The binder covers a patch of loops and adjoining helices on the reactive intermediate/imine deaminase from Paenibacillaceae, where prolines, glycines and small hydrophobic surfaces lie among aspartates and lysines.

The target's sequence is: MRKQIIVTDKAPKPSGAYAQAVKLGNMVYVSGTCPFDLETGSVLAPGDVAKQTAIVLDYMKEILEEAGSSLEHVVKVTAFLDDLDGFKAYNEVYSGYFEHEPPARSTVEIVKFPPGMTVEIECIAYMDEEETGH

The starting binder is a nanobody: QVQLVESGGGLVQAGGSLRLSCAASGFLIKDYVMAWYRQAPGKEREWVAAIQPSGGRPKYADSVKGRFTISRDNAKNTVYLQMNSLKPEDTAVYYCYVDIDKPYWGQGTQVTVSA

Structure prediction before any mutation:
Amino acid sequence: MRKQIIVTDKAPKPSGAYAQAVKLGNMVYVSGTCPFDLETGSVLAPGDVAKQTAIVLDYMKEILEEAGSSLEHVVKVTAFLDDLDGFKAYNEVYSGYFEHEPPARSTVEIVKFPPGMTVEIECIAYMDEEETGH
Amino acid sequence: QVQLVESGGGLVQAGGSLRLSCAASGFLIKDYVMAWYRQAPGKEREWVAAIQPSGGRPKYADSVKGRFTISRDNAKNTVYLQMNSLKPEDTAVYYCYVDIDKPYWGQGTQVTVSA
Repeated sequence: MRKQIIVTDKAPKPSGAYAQAVKLGNMVYVSGTCPFDLETGSVLAPGDVAKQTAIVLDYMKEILEEAGSSLEHVVKVTAFLDDLDGFKAYNEVYSGYFEHEPPARSTVEIVKFPPGMTVEIECIAYMDEEETGH
Repeated sequence: QVQLVESGGGLVQAGGSLRLSCAASGFLIKDYVMAWYRQAPGKEREWVAAIQPSGGRPKYADSVKGRFTISRDNAKNTVYLQMNSLKPEDTAVYYCYVDIDKPYWGQGTQVTVSA
């Protein structure tokens, strides 16, 4: 069994030694996804945790779909916030993406993001047996 | 009609202070993240500061942190940017910004900081 690197133009390109996601067996491991503009790399909607949460989760959806998975198949989310005072706004948006059978979740406050960035989210998902291939 | 009108710009010596105002109409600022951006000649427009709808913690670009303060007065539907310890590199057109159904920008107010 060998890992597969997932690449899509519909999410921010890696800026270092990491992949947007890695697929191994029926599991998909999605890197911390950030609210970056796809062309310029600048932070979108600076300071706005609600809009940035939507942007990040939309990018994660694209990465998961490229891997043959979906948001419905997410089993674990880890979210990093610049400020837990923004938790309510982040959570209201987040809840719209995971209403049915929500994944396990951790949300933590971090020391520092790039200027204007308020949220980064990573996840682990599975794939249906028909999508795993051989 | 959504409209943002900035005022309070001008010429000031380095080390001085200015207070910018952004009068909003067509929506209630209390419901949205409000922000300031700036654009220096020959440079891309850059984010400066943002303030949350419910008076949550303001956010600042590293270049202005500790010197600038964003605030709001919901009763006057107005956002402010208090700029202290101004430097020549703060010279720019300053824009008020809100994203409601799409981005809206003010016309801008010029700030010029002389050495």

None of these binders has been made or tested, so structures and binding effects alike are predictions. Residues are numbered sequentially along each chain, not by an antibody scheme.

At the outset, the binder's framework rests Tyr37 on target Pro46 and Trp47 on Pro46, Pro115 and Gly116, while its Asp62 pairs with target Lys112. The binding loops, CDR1 to CDR3, supply the other contacts. Each step mutates the parent, meaning the best binder so far.

In CDR2, Gln52 hydrogen-bonds to the backbone of target Gly47, and in CDR3, Ile100 grazes target Lys51. In the model, do Gln52→Asp and Ile100→Leu tighten or loosen the complex?

They tighten it greatly, and this variant becomes the parent. Asp52 has no steady partner, while Leu100 makes a backbone hydrogen bond to target Lys51. The binder's Arg57 settles against target Asp85 and Gly86, and its Asp99 loses a salt bridge to Lys51. The loops may be seated better, but neither mutation can take sole credit.

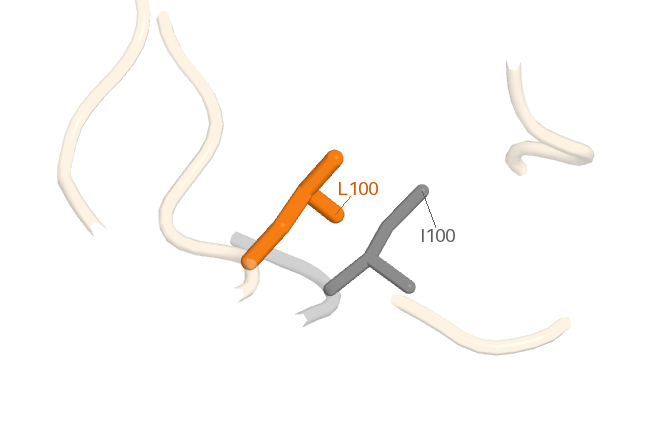
Ile100→Leu, with the old side chain gray and the new one orange; target residues, blue in close-ups, are too distant to appear here. Dashes in these pictures mark polar contacts in a single prediction; the text counts only contacts that most of the models share.

Arg57 now lies on target Asp85 and Gly86, while Lys59, also in CDR2, forms salt bridges with target Asp82 and Asp83 and touches Thr118. Would you expect Arg57→Tyr and Lys59→Arg to make a better or a worse binder?

A far worse one, by prediction, so the parent stays. Tyr57 keeps only Asp85, and Arg59 adds target Gly47 but loses Asp83. Removing a positive charge and reshaping another probably suits this acidic patch poorly, even though binder Asp99 regains its salt bridge.

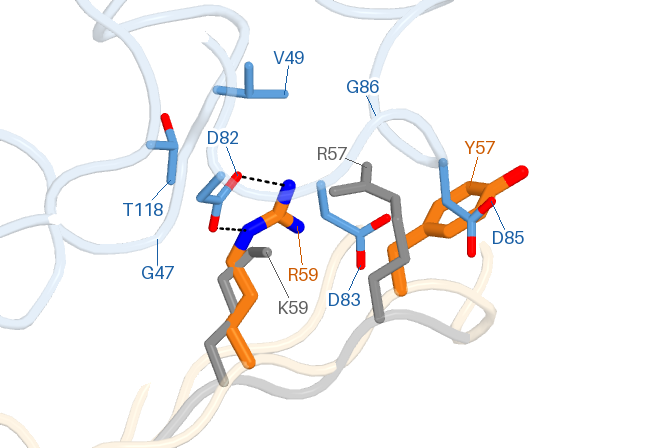
Arg57→Tyr and Lys59→Arg near target Asp82, Asp83, Asp85 and Gly86.

Val33 in CDR1 rests against target Asp48, and Leu100 bonds through its backbone to target Lys51. If we make Val33→Ala and Leu100→Thr, do we lose affinity?

Yes, predicted affinity falls, and we keep the parent. Both contacts survive, and binder Asp99 even gains bonds to Lys51, so the contacts do not explain the loss. Smaller, less hydrophobic side chains may simply fill the space less well.

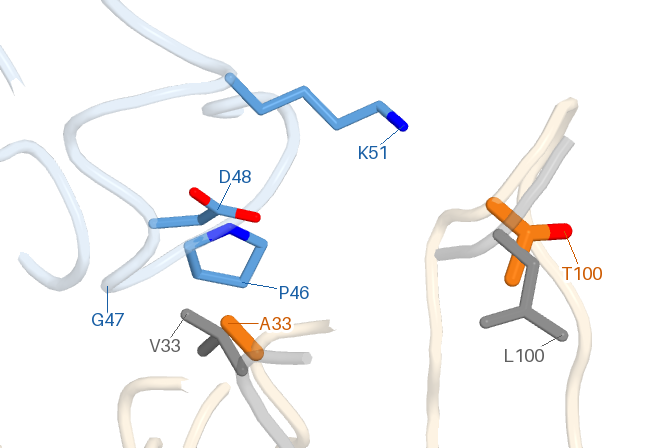
Val33→Ala and Leu100→Thr with target Pro46, Gly47, Asp48 and Lys51.

Gly56 in CDR2 has no steady target contact, and Asp99 in CDR3 leans on target Lys51. Do Gly56→Ser and Asp99→Tyr tighten or loosen the modelled complex?

They tighten it, and both are carried forward. Ser56 remains unengaged, but Tyr99 spreads across target Leu44, Ala45 and Lys51. Binder Tyr97 gains a hydrogen bond to the Ala45 backbone, while Arg57 leaves target Gly86. The likeliest explanation is that an aromatic ring covers nonpolar surface that aspartate cannot reach, though the mutations are not tested separately.

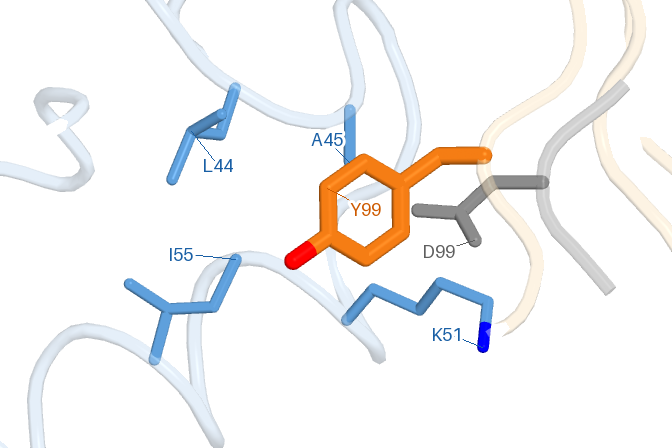
Asp99→Tyr beside target Leu44, Ala45, Lys51 and Ile55.

In this parent, Ser56 is free, Tyr99 covers target Leu44, Ala45 and Lys51, and Leu100 only brushes Lys51. Do Ser56→Asn, Tyr99→Phe and Leu100→Ile give a better or a worse binder?

Neither; predicted binding stays comparable, and the parent is retained. Asn56 finds no partner, Phe99 keeps the ring's contacts and adds target Ile55, and Ile100 makes a backbone hydrogen bond to Lys51. Binder Arg57 slips off target Asp85. This suggests that the ring at 99 matters more than its hydroxyl.

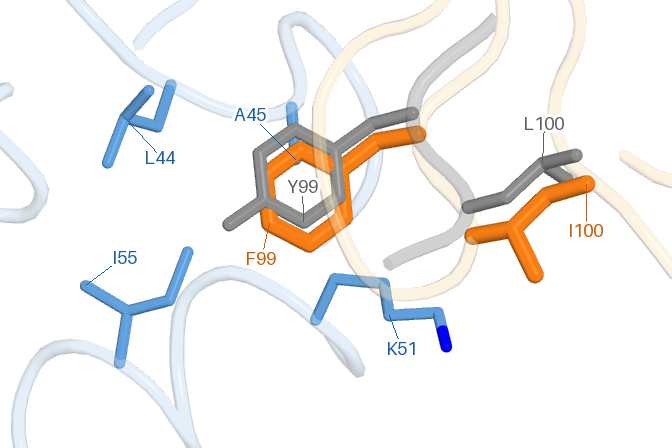
Tyr99→Phe and Leu100→Ile beside target Leu44, Ala45, Lys51 and Ile55.

Ala50 in CDR2 just reaches target Pro46 and Gly47, and Tyr99 lies over target Leu44, Ala45 and Lys51. Do Ala50→Val and Tyr99→Arg cost us affinity?

Yes, predicted affinity falls steeply, and both are discarded. The model cannot place this binder reliably, so there are no new contacts to read. Arginine may be repelled by target Lys51, and valine may crowd the Pro46 loop.

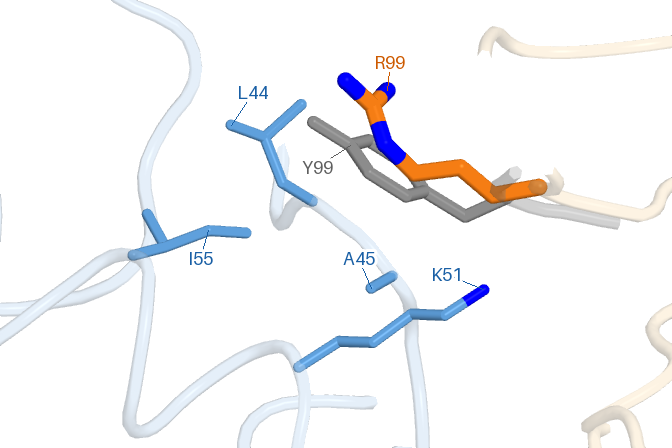
Tyr99→Arg with target Leu44, Ala45, Lys51 and Ile55.

Ala35 in CDR1 skims target Pro46, Lys59 bridges target Asp82 and Asp83, and Tyr97 in CDR3 holds the target's Ala45 backbone and Pro46. Do Ala35→Leu, Lys59→His and Tyr97→Trp tighten or loosen the computed complex?

They loosen it severely, so the parent stands. No dependable binding geometry emerges. Larger side chains may overfill the space around Pro46, and histidine, short and mostly neutral, is probably a poor substitute for lysine.

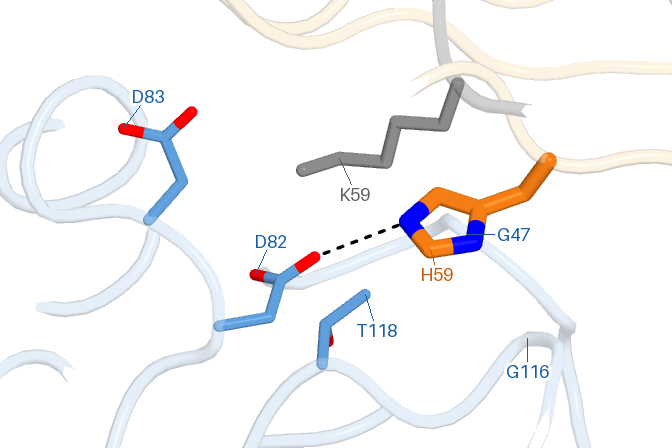
Lys59→His among target Gly47, Asp82, Asp83, Gly116 and Thr118.

Back in CDR2, Asp52 has no lasting contact and Arg57 rests on target Asp85. How would you judge Asp52→Ser with Arg57→Ser: a better binder or a worse one?

A worse one in the prediction, and it is set aside. Neither serine engages the target, and binder Lys59 loses target Asp83 and Thr118. Arg57 may help hold this loop against the acidic patch, although the change at 52 could also contribute.

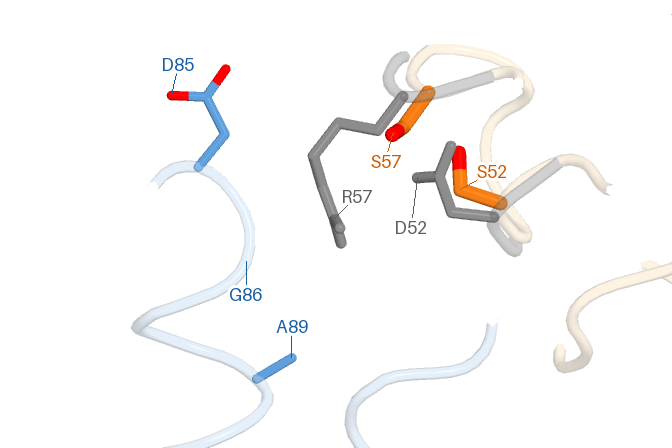
Asp52→Ser and Arg57→Ser near target Asp85, Gly86 and Ala89.

Tyr32 in CDR1 grazes target Lys51, Ala50 skims target Pro46 and Gly47, and Lys59 meets target Asp82, Asp83 and Thr118. If we make Tyr32→Gln, Ala50→Asn and Lys59→Arg, do we lose affinity?

Yes, computed affinity drops, leaving the parent in place. Gln32 hydrogen-bonds to Lys51, Asn50 stays marginal, and the binder's Tyr99 and Pro103 gain contacts. Arg59, however, keeps only Asp83, a loss that plausibly outweighs those gains.

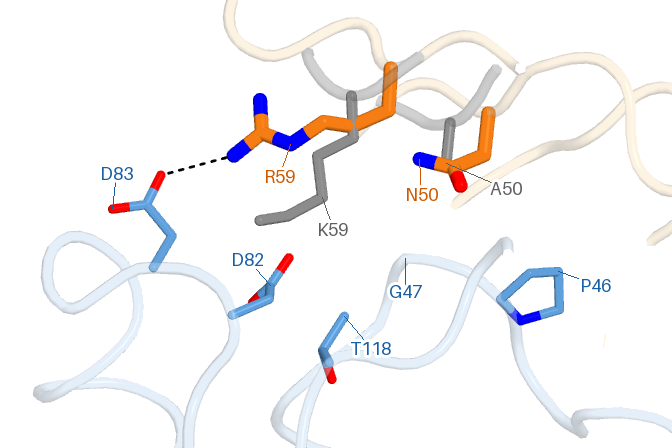
Ala50→Asn and Lys59→Arg with target Pro46, Gly47, Asp82, Asp83 and Thr118.

Again Tyr32 sits lightly on target Lys51, and Lys59 pairs with target Asp82 and Asp83. In the model, do Tyr32→Phe and Lys59→Pro tighten or loosen the complex?

They loosen it greatly and are dropped. The binder's position becomes uncertain. Proline is the likelier cause, since it offers the aspartates no charge and can distort the backbone.

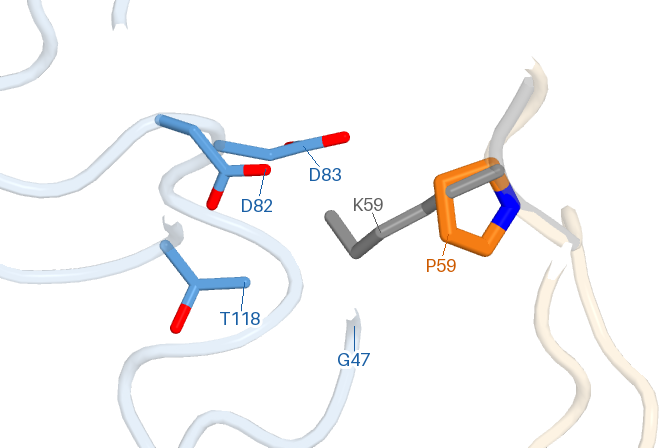
Lys59→Pro near target Gly47, Asp82, Asp83 and Thr118.

Pro58 in CDR2 has no steady partner, Tyr99 covers target Leu44, Ala45 and Lys51, and Leu100 brushes that lysine. Do Pro58→Ala, Tyr99→Asp and Leu100→Ile make the binder better or worse?

Worse, by prediction, so the parent continues. Asp99 forms a salt bridge with Lys51 and Ile100 a backbone hydrogen bond, but position 99 no longer reaches Leu44, and binder Lys59 loses target Asp83. An exposed charge pair seems a poor trade for the ring's packing.

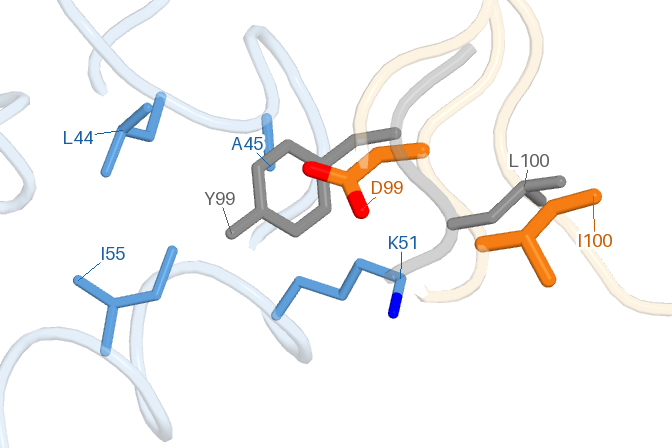
Tyr99→Asp and Leu100→Ile beside target Leu44, Ala45, Lys51 and Ile55.

Pro103 in CDR3 just reaches target Leu44, which Tyr99 covers along with Ala45 and Lys51. Do we give up affinity with Tyr99→Phe and Pro103→Leu?

Yes, predicted affinity falls sharply, and neither is kept. Phe99 retains Ala45 and Lys51, but both positions lose Leu44. Since phenylalanine is tolerated in an earlier step, leucine at 103 may be unsettling the loop, alone or in combination.

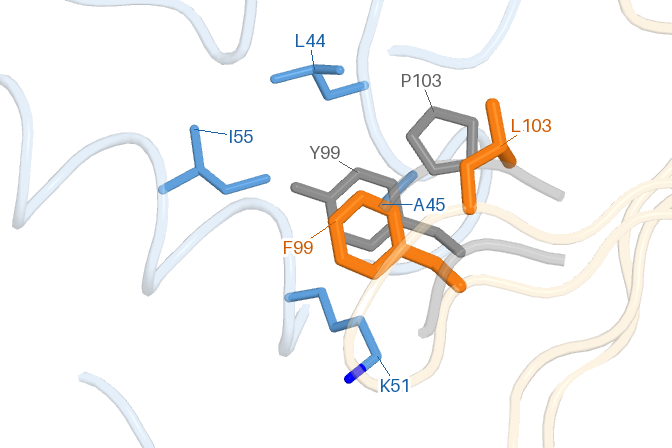
Tyr99→Phe and Pro103→Leu with target Leu44, Ala45, Lys51 and Ile55.

Lys59 holds target Asp82 and Asp83, while Tyr99 lies on target Leu44, Ala45 and Lys51. Is the modelled complex tighter or looser after Lys59→Ile and Tyr99→Arg?

Much looser, and the parent is unchanged. No trustworthy arrangement is found. Isoleucine cannot form salt bridges and arginine brings positive charge toward Lys51, so both regions probably suffer.

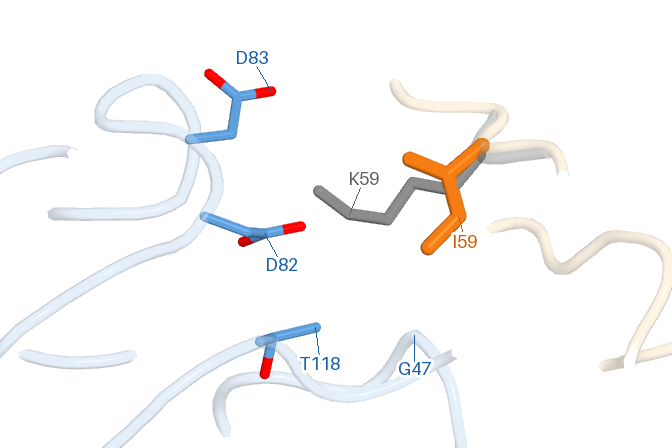
Lys59→Ile, laid onto the parent's pose, with target Gly47, Asp82, Asp83 and Thr118.

Val33 touches target Asp48, Lys59 bridges target Asp82 and Asp83, and Pro103 grazes target Leu44. Would Val33→Ala, Lys59→His and Pro103→Leu yield a better or a worse binder?

The prediction is far worse, so we stay with the parent. The modelled complex is too uncertain to interpret. Each mutation has already appeared in a losing combination, and the missing lysine charge is only one plausible cause.

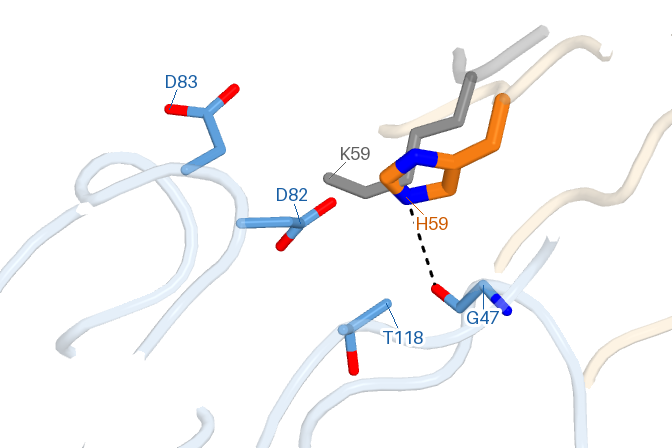
Lys59→His near target Gly47, Asp82, Asp83 and Thr118.

Ile29 in CDR1 makes no steady target contact, Tyr32 brushes target Lys51, and Pro103 skims target Leu44. If we make Ile29→Phe, Tyr32→Asn and Pro103→Ala, do we lose affinity?

No, we gain predicted affinity, and this becomes the parent. Asn32 hydrogen-bonds to Lys51, while Phe29 and Ala103 have no steady partners. Binder Tyr99 exchanges its packing against Lys51 for a backbone hydrogen bond and reaches target Ile55. Better hydrogen bonding around the lysine may explain the gain, though no mutation is isolated.

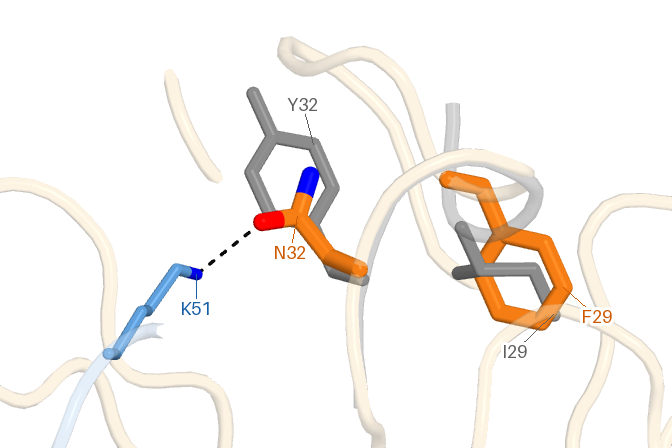
Ile29→Phe and Tyr32→Asn with target Lys51.

Arg57 rests on target Asp85, and Tyr99 now covers target Leu44, Ala45 and Ile55 while bonding to Lys51. Do Arg57→Ser and Tyr99→Asp tighten or loosen the computed complex?

They loosen it greatly and are not adopted. Ser57 loses contact, and Asp99 keeps only Ala45 and the backbone bond. The binder's Asn32 and Tyr97 lose their hydrogen bonds, and Lys59 lets go of target Asp83. The larger side chains apparently support their neighbours too.

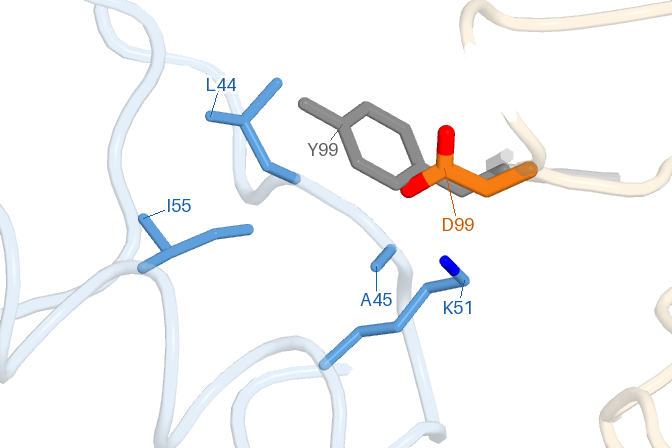
Tyr99→Asp beside target Leu44, Ala45, Lys51 and Ile55.

Lys59 pairs with target Asp82 and Asp83 and touches Gly47 and Thr118, while Tyr99 spans target Leu44, Ala45 and Ile55. Do Lys59→Arg and Tyr99→Val make a better or a worse binder?

A far worse one, the model predicts, and the parent remains. Arg59 loses Asp83, Val99 touches Ala45 and Lys51 but misses Leu44 and Ile55, and binder Tyr97 loses its hydrogen bond. Keeping charge and hydrophobicity seems insufficient when the shapes change.

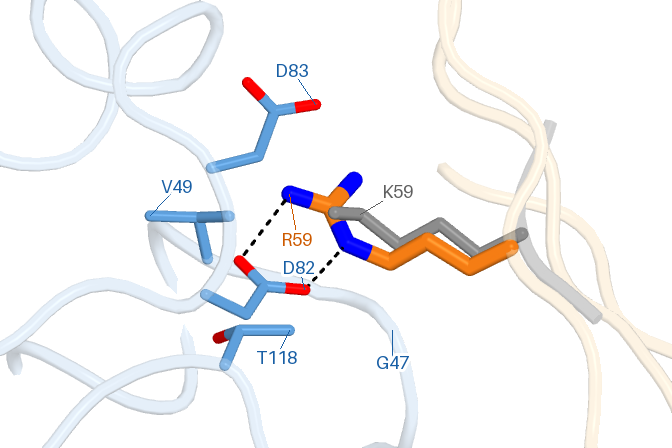
Lys59→Arg among target Gly47, Val49, Asp82, Asp83 and Thr118.

The best design overall carries Ile29→Phe, Tyr32→Asn, Gln52→Asp, Gly56→Ser, Asp99→Tyr, Ile100→Leu and Pro103→Ala. It is predicted to bind far better than the starting nanobody, with a confidently modelled interface.

Its sequence is: QVQLVESGGGLVQAGGSLRLSCAASGFLFKDNVMAWYRQAPGKEREWVAAIDPSGSRPKYADSVKGRFTISRDNAKNTVYLQMNSLKPEDTAVYYCYVYLDKAYWGQGTQVTVSA

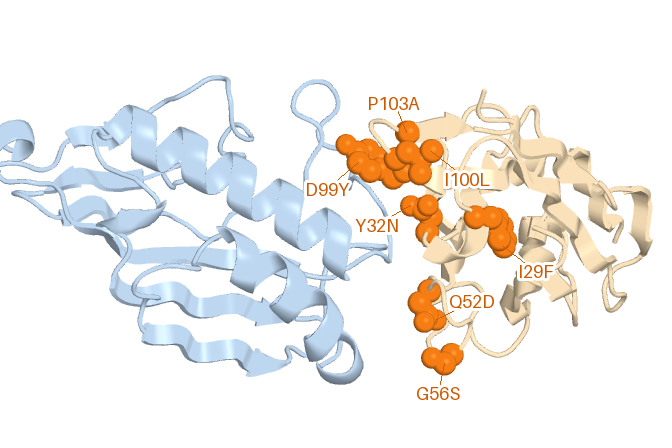
The final complex, with the target pale blue, the binder pale orange and the side chains that differ from the start as orange spheres.

So what does this target want from a binder? The predictions favor lysine at binder position 59, reaching both target Asp82 and Asp83, with Arg57 nearby against Asp85. They favor an aromatic ring at 99 over target Leu44, Ala45 and Ile55, and probably a small polar side chain at 32 that hydrogen-bonds to Lys51. The binder's Tyr37, Trp47 and Tyr97 surround target Pro46, its Val33 rests on Asp48 and its Asp62 pairs with Lys112, though the framework contacts are never varied.

The predictions disfavor every variant that replaces Lys59, even with arginine, and those with a charged or small residue in place of Tyr99. Serine at 57, alanine at 33, leucine at 103 and extra bulk near target Pro46 also look unfavorable. Because the mutations always come in groups, each of these preferences remains an inference.